Target, an XRE-family transcriptional regulator (possibly a single domain of it): MTTKKAPCSMNPRARTESAQVIRGFRPDRLRELRKEAGLNQGEFARVLDVARSVPWYWEQGRSPEVERLPAIAEALGVPIDEIVYVDPAERLPSDLRVRKGLNRVQLARLCGLSTTALSSFERAESKACNVEHAQRIAPVLGVSFEELREAWQRARTRPPGAPA

Starting design, a 76-residue minibinder: MEEEEEEEEIRRAVLKLVRRRRRLLRFLIKRGFSEEEIYRIIKRFFERHGVKDEEAVRRYFRKFMKELEAYEREEQ

Backbone model:
Amino acid sequence: MTTKKAPCSMNPRARTESAQVIRGFRPDRLRELRKEAGLNQGEFARVLDVARSVPWYWEQGRSPEVERLPAIAEALGVPIDEIVYVDPAERLPSDLRVRKGLNRVQLARLCGLSTTALSSFERAESKACNVEHAQRIAPVLGVSFEELREAWQRARTRPPGAPA
Amino acid sequence: MEEEEEEEEIRRAVLKLVRRRRRLLRFLIKRGFSEEEIYRIIKRFFERHGVKDEEAVRRYFRKFMKELEAYEREEQ
């Protein structure tokens, strides 16, 4: 069933803006790897089928879209971890997802969850980690249930205002 | 003796570059880069990995392009 959206005023742009930041994105490393591949910025944009200015913005610190990370890493011949890195002891559930280059819609689909349920899980909104959801999510992310539960707990106890 | 060591070093560099470049070259072909544009990208790649002998770069570029064309035909 499709829902009709109001055309403008209730759009949560502020949340979209904060969701554009990828924790652990390494713009200096991206620049180094692009140069090592022999590409100037215009050629890199052309390879990735993005506007010519886009790699410049990435190299200034603007995060790429999460789902573009696999193509970027593939073009550069490196794993995603070379361009996005969060200390394993600090990883949140969203960091585990980003390491796979999956946006929330993609991961939710793979897990058989609604996007809302996945977002709620990542923000740790319940009082306890939802075991059923964690059991669906962990194998898709290639992590153990315990690793995902620990990441969930870190999200649960994050400082007020800290992003999930 | 020196030629054998140099040839082996070049061979190792080429194998490393082929592993890292195959996916990039697929993108380059898909995006319609000319052969000259691809050569310049590959030359810069070799230079950054310590291979500056232009004759060697051209030789491996031609060999690599033939192999890539054969590979792309097989995938069709």

The site on the target comprises the helical residues K35, E36, A37, E43, R46, V47, E74, A75 and L76, and the loop residues G38, L39, N40 and D49. The binder faces it with helix 1, helix 2 and the loop between them. All structures and binding effects here are predicted, not measured. Every mutation is in the binder, and each candidate is compared with the parent sequence, the best design up to that point.

The first candidate carries F27I. In helix 1, F27 rests against target V47, E74 and A75. Next to the parent sequence, the F27I variant is predicted to bind the target better. I27 keeps the same partners, so the contacts alone do not explain the gain, though a compact aliphatic side chain may fit between them more easily than a ring. F27I enters the parent sequence.

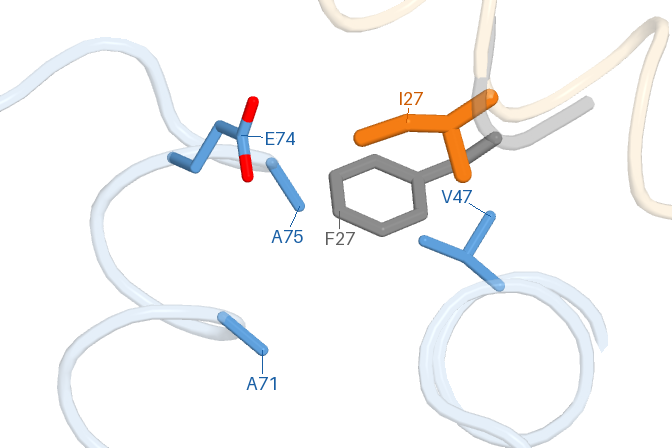
F27I beside target V47, A71, E74 and A75, with the old side chain gray, the new one orange and target residues blue. Throughout, dashed lines are the polar contacts of just the one model drawn; only those that persist from model to model count as bonds in the text.

The next candidate combines E3P, I41V and E47A. Binder E3 and E47 make no lasting contact with the target, while I41, in helix 2, lies against target G38, L39 and E43. In this mutant, predicted binding is preserved. P3 and A47 also stay clear of the target. V41 keeps target G38 and L39 but lets go of E43, and binder I27 loses target A75. These losses appear tolerable, and the parent sequence stays as it is.

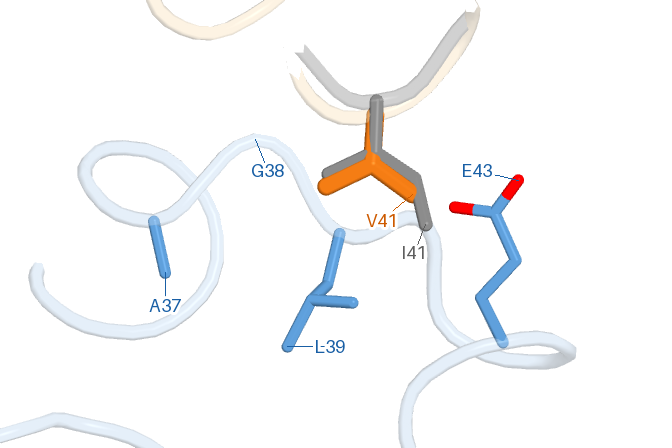
I41V near target A37, G38, L39 and E43.

F33E changes the binder's loop, where F33 nestles against target E43, R46 and V47. The takeaway for F33E is that predicted binding deteriorates sharply. The binder can no longer be placed reliably on the target. Glutamate probably removes needed nonpolar surface while bringing a negative charge close to target E43. The mutation is dropped.

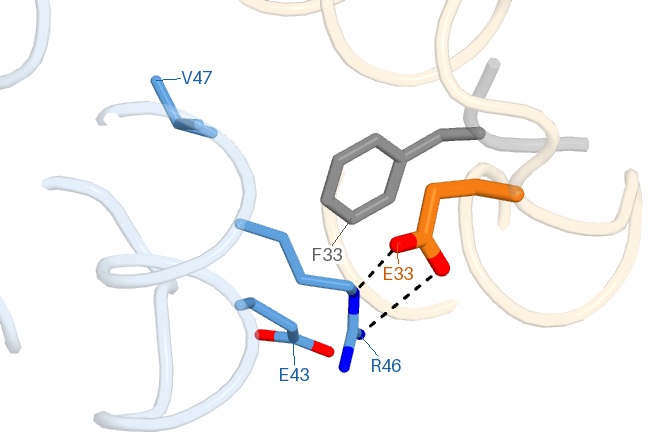
F33E with target E43, R46 and V47.

I41V now comes alone, shortening the side chain that meets target G38, L39 and E43. Honestly, the mutant looks like a wash in the prediction. V41 again holds only target G38 and L39, which suggests that isoleucine's extra carbon and its reach to E43 add little. The parent sequence keeps I41.

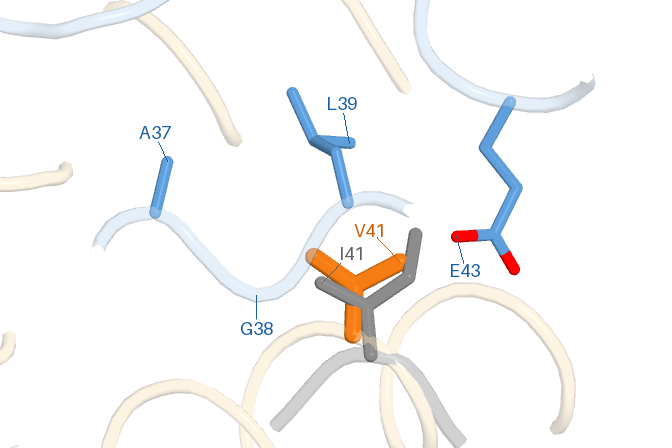
I41V alongside target A37, G38, L39 and E43.

R21N alters helix 1, where R21 leans on target A37 and hydrogen-bonds to the backbone of target L76. The variant is predicted to bind as well as the parent sequence. The shorter N21 has no persistent partner. Meanwhile binder H49 picks up target E36, and binder I27 loses target E74. The arginine's contacts seem dispensable, or are offset by this shift. R21N is not adopted.

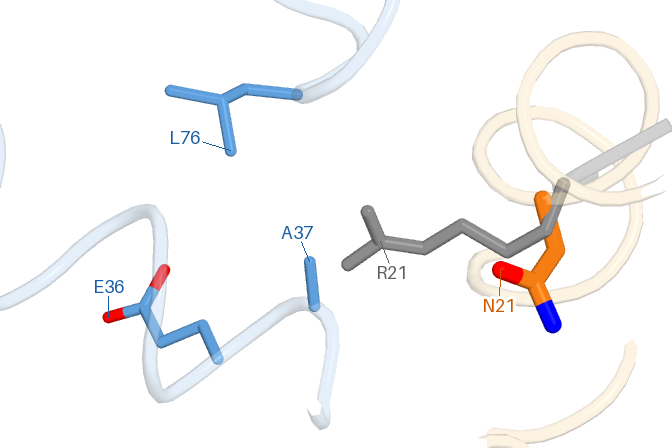
R21N near target E36, A37 and L76.

R48N replaces a helix 2 arginine that lies along target K35 and E36. Modelled binding is preserved in this mutant. N48 hydrogen-bonds to the backbone of target K35, so a short amide can apparently make up for the longer side chain's packing. The parent sequence retains R48.

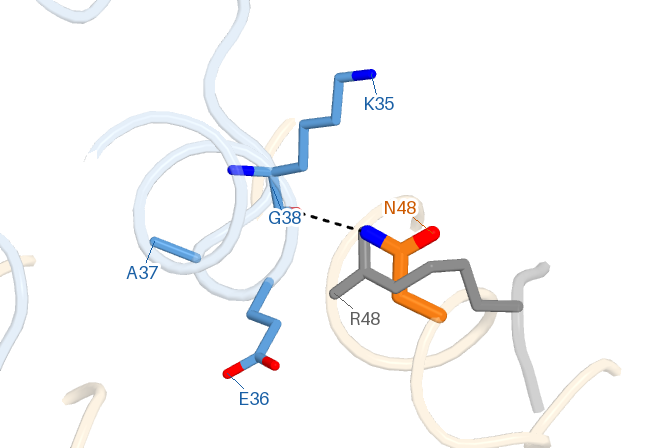
R48N with target K35, E36, A37 and G38.

R23I removes a positive charge from helix 1, where R23 sits against target E74. For R23I, computed binding holds steady. I23 still touches target E74, although binder I27 no longer does. A charge at position 23 seems unnecessary, even beside an acidic residue. The mutation is left behind.

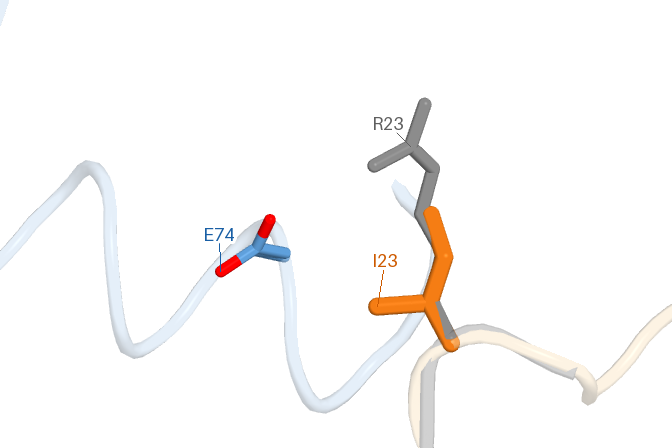
R23I next to target E74.

R21Q, R31M and F33V arrive together. Binder R21 engages target A37 and the L76 backbone, R31 touches target V47 and hydrogen-bonds to its backbone, and F33 covers target E43, R46 and V47. This mutant looks like a large step backward in predicted binding. Q21 only grazes target A37, M31 settles against target R46, and V33 just brushes R46. Binder H49 gains target E36, but I27 loses target A75 and G32 loses its backbone hydrogen bond to target R46. A loosened loop is a plausible cause, though no single mutation can be blamed. None is kept.

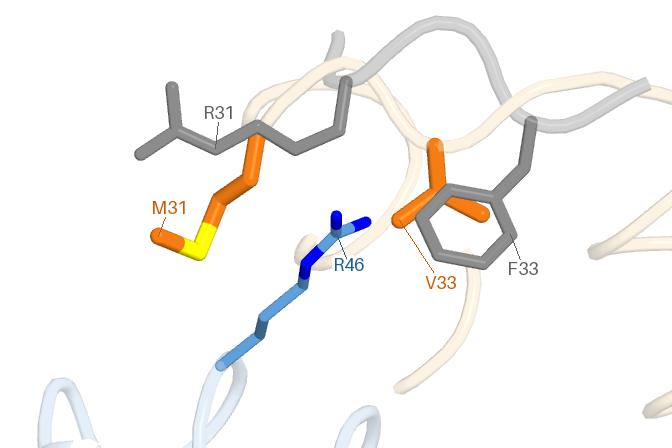
R31M and F33V by target R46, with the old binder laid onto the new pose.

Another candidate joins L28A, E37D and R44P. Binder L28 skims target V47, and E37 forms a salt bridge with target R46. R44 lies on target G38, hydrogen-bonds to its backbone and pairs with target E43. Against the parent sequence, the variant is predicted to bind far worse. No dependable bound arrangement emerges. Proline probably disrupts helix 2 as well as removing the arginine's interactions, and aspartate may be too short for the salt bridge, but the effects cannot be separated. All three are discarded.

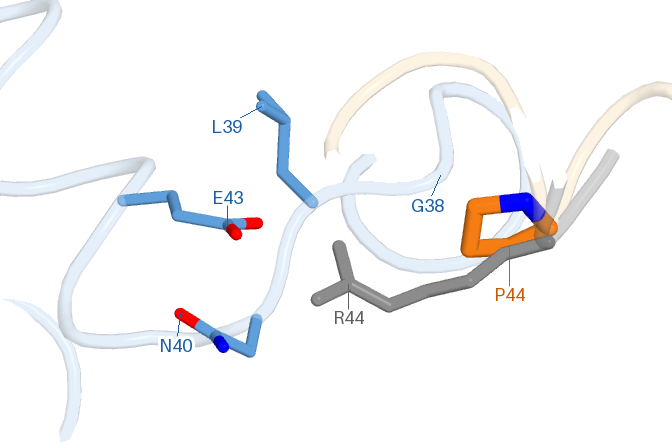
R44P near target G38, L39, N40 and E43, with the variant laid onto the earlier design's pose.

R31Y, F33E and I41T are tried as a set. In the parent sequence, R31 holds target V47, F33 meets target E43, R46 and V47, and I41 meets target G38, L39 and E43. Predicted binding is greatly diminished. The model finds no convincing placement for the binder. F33E does this by itself, so the result says little about binder Y31 or T41. The parent sequence is unchanged.

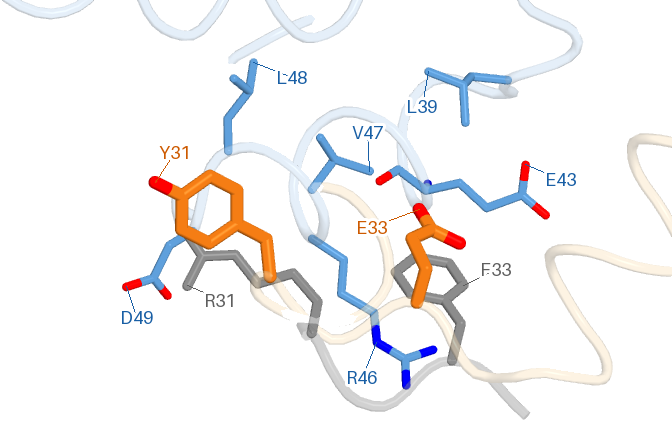
R31Y and F33E with target L39, E43, R46, V47, L48 and D49, the variant laid onto the earlier design's pose.

L17F enlarges a helix 1 residue that has no regular contact with the target. The takeaway for L17F is that predicted binding improves. F17 does not engage the target either, but binder R21 now hydrogen-bonds to the backbone of target A75, while binder I27 loses contact with A75. The benefit is presumably indirect, perhaps through the way the binder's helices pack together. L17F joins F27I in the parent sequence.

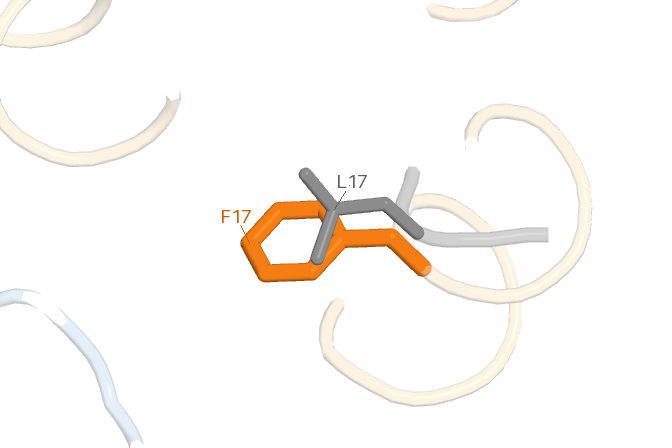
L17F, with no target residue close enough to be drawn.

R21Y replaces the arginine that now bonds to the backbone of target A75. In the model, this mutant looks like an even trade. Y21 rests on target A37 and L76. Binder R20 gains a salt bridge to target E36 and a hydrogen bond to the target L76 backbone, and binder L24 gains target L39, while binder F45 loses target A37. As with R21N, other residues seem able to compensate. R21 stays.

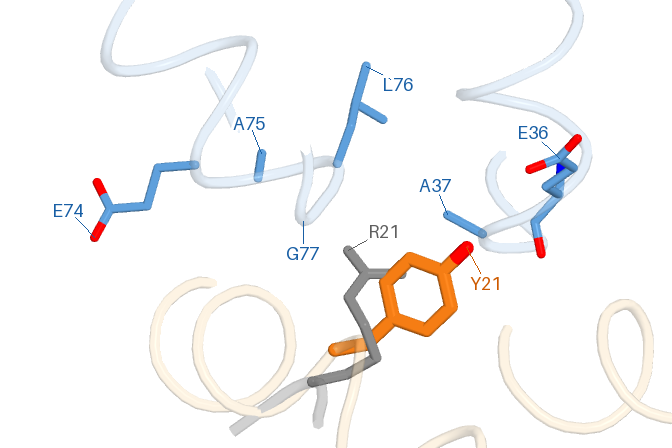
R21Y among target E36, A37, E74, A75, L76 and G77.

F33E is tried in the parent sequence that contains F17, where F33 still lies across target E43, R46 and V47. The variant is predicted to bind far worse than this parent. Once more, the binder has no trustworthy position on the target. Despite the nearby target R46, an acid seems a poor substitute for the ring's broad nonpolar face. F33 is retained.

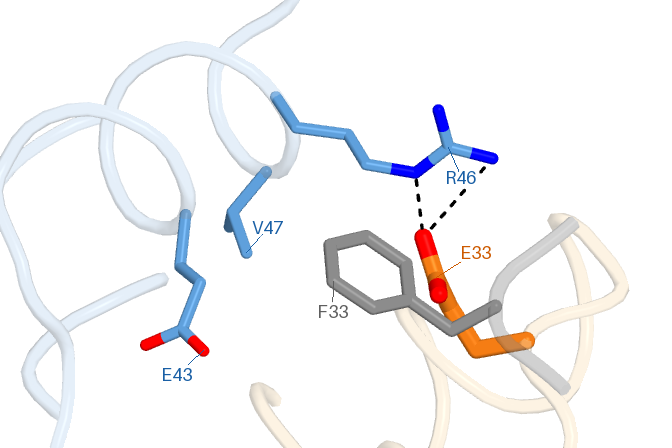
F33E beside target E43, R46 and V47.

L24A trims a helix 1 leucine that presses against target V47. In this mutant, computed binding is diminished. A24 makes only glancing contact with target E74 and A75, and binder R21 loses its hydrogen bond to the target A75 backbone. Alanine is probably too small to cover the nonpolar surface of target V47. The parent sequence keeps L24.

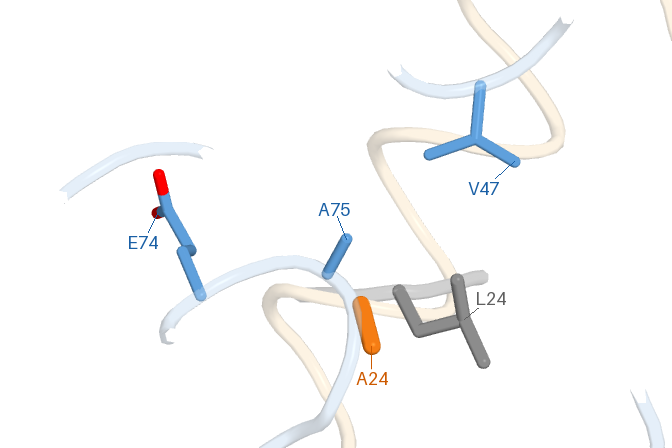
L24A with target V47, E74 and A75.

I27F restores the starting residue at a position where isoleucine now contacts target V47. For I27F, predicted binding deteriorates greatly. F27 still touches target V47, but binder R21 and R31 lose their hydrogen bonds to the backbones of target A75 and V47, respectively, and R31 gains contact with target D49. The bulkier ring may push helix 1 out of position, in keeping with the result for F27I. I27 remains.

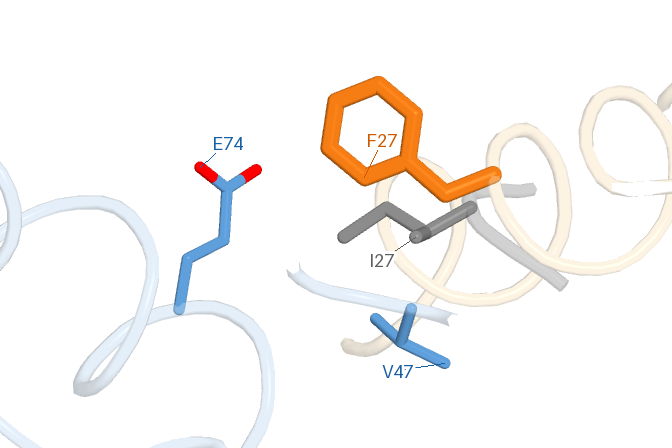
I27F near target V47 and E74.

L28M, R31K and I41V make up the next candidate. Binder L28 lightly touches target V47, R31 lies against V47 and bonds to its backbone, and I41 meets target G38, L39 and E43. Honestly, this mutant looks like an improvement in predicted binding. M28 still only skims target V47, K31 brushes target R46, V47 and D49, and V41 keeps target G38 and L39. Binder R21 trades its bond to target A75 for hydrogen bonds to the target E36 and L76 backbones, and rests on target A37. Binder I27 loses target V47, and R44 no longer lies against target G38.

The gain may come from the binder reseating itself. I41V alone makes no clear difference in an earlier parent, and the other two mutations are not tested singly, so the credit belongs to the set. All three enter the parent sequence.

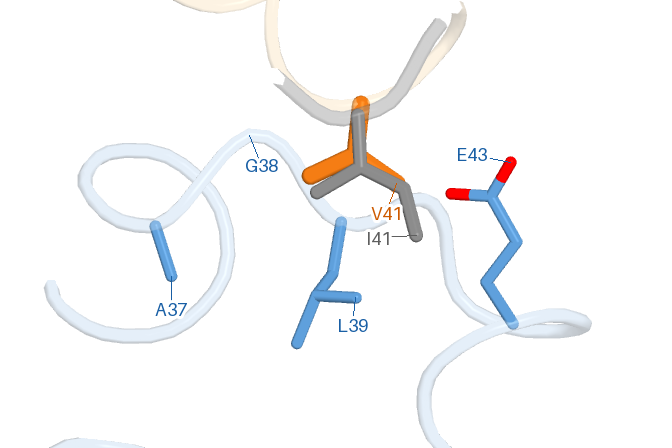
I41V against target A37, G38, L39 and E43.

R40Q neutralizes a helix 2 arginine in marginal contact with target E43. The variant and the parent sequence are expected to bind about equally well. Q40 makes no sustained contact, which suggests that the arginine contributes little. R40Q is not carried forward.

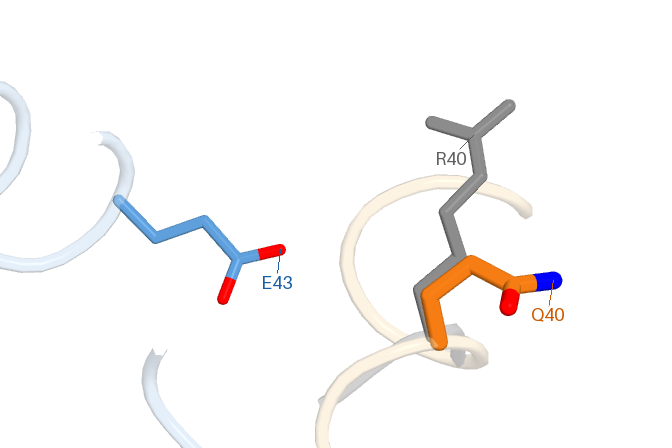
R40Q near target E43.

The best design overall carries L17F, F27I, L28M, R31K and I41V. It is predicted to bind far better than the starting design, and its interface is modelled with confidence.

Its sequence: MEEEEEEEEIRRAVLKFVRRRRRLLRIMIKKGFSEEEIYRVIKRFFERHGVKDEEAVRRYFRKFMKELEAYEREEQ

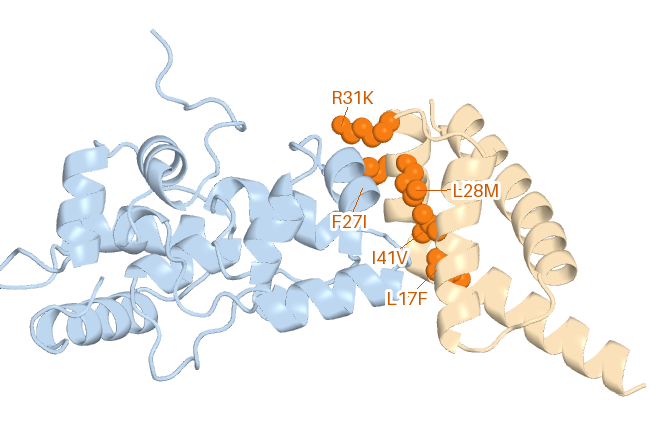
The whole final complex, with the target pale blue, the binder pale orange and the side chains that differ from the start as orange spheres.

For this target, the predictions favor nonpolar cover around its L39 and V47, bordered by polar contacts. In the best design, binder L24 lies on both residues, F33 spans target E43, R46 and V47, and I27 sits against target E74 and A75. Position 24 favors leucine's bulk over alanine, position 27 favors isoleucine over phenylalanine, and position 33 does best with its aromatic ring. Either valine or isoleucine at 41 can cover target G38 and L39. Away from the contact surface, phenylalanine is favored over leucine at 17. Binder M28 and K31 are supported only as a set with V41.

At the border, binder G32 hydrogen-bonds through its backbone to target R46, E37 forms a salt bridge with R46, and R44 pairs with target E43 and bonds to the target G38 backbone. These seem worth keeping, although none is tested alone. Binder positions 21, 23, 40 and 48 each tolerate losing their arginine, without predicted gain. The predictions argue against an acid at 33, phenylalanine at 27 and alanine at 24, and, on evidence from combined mutations only, against valine at 33 and proline at 44.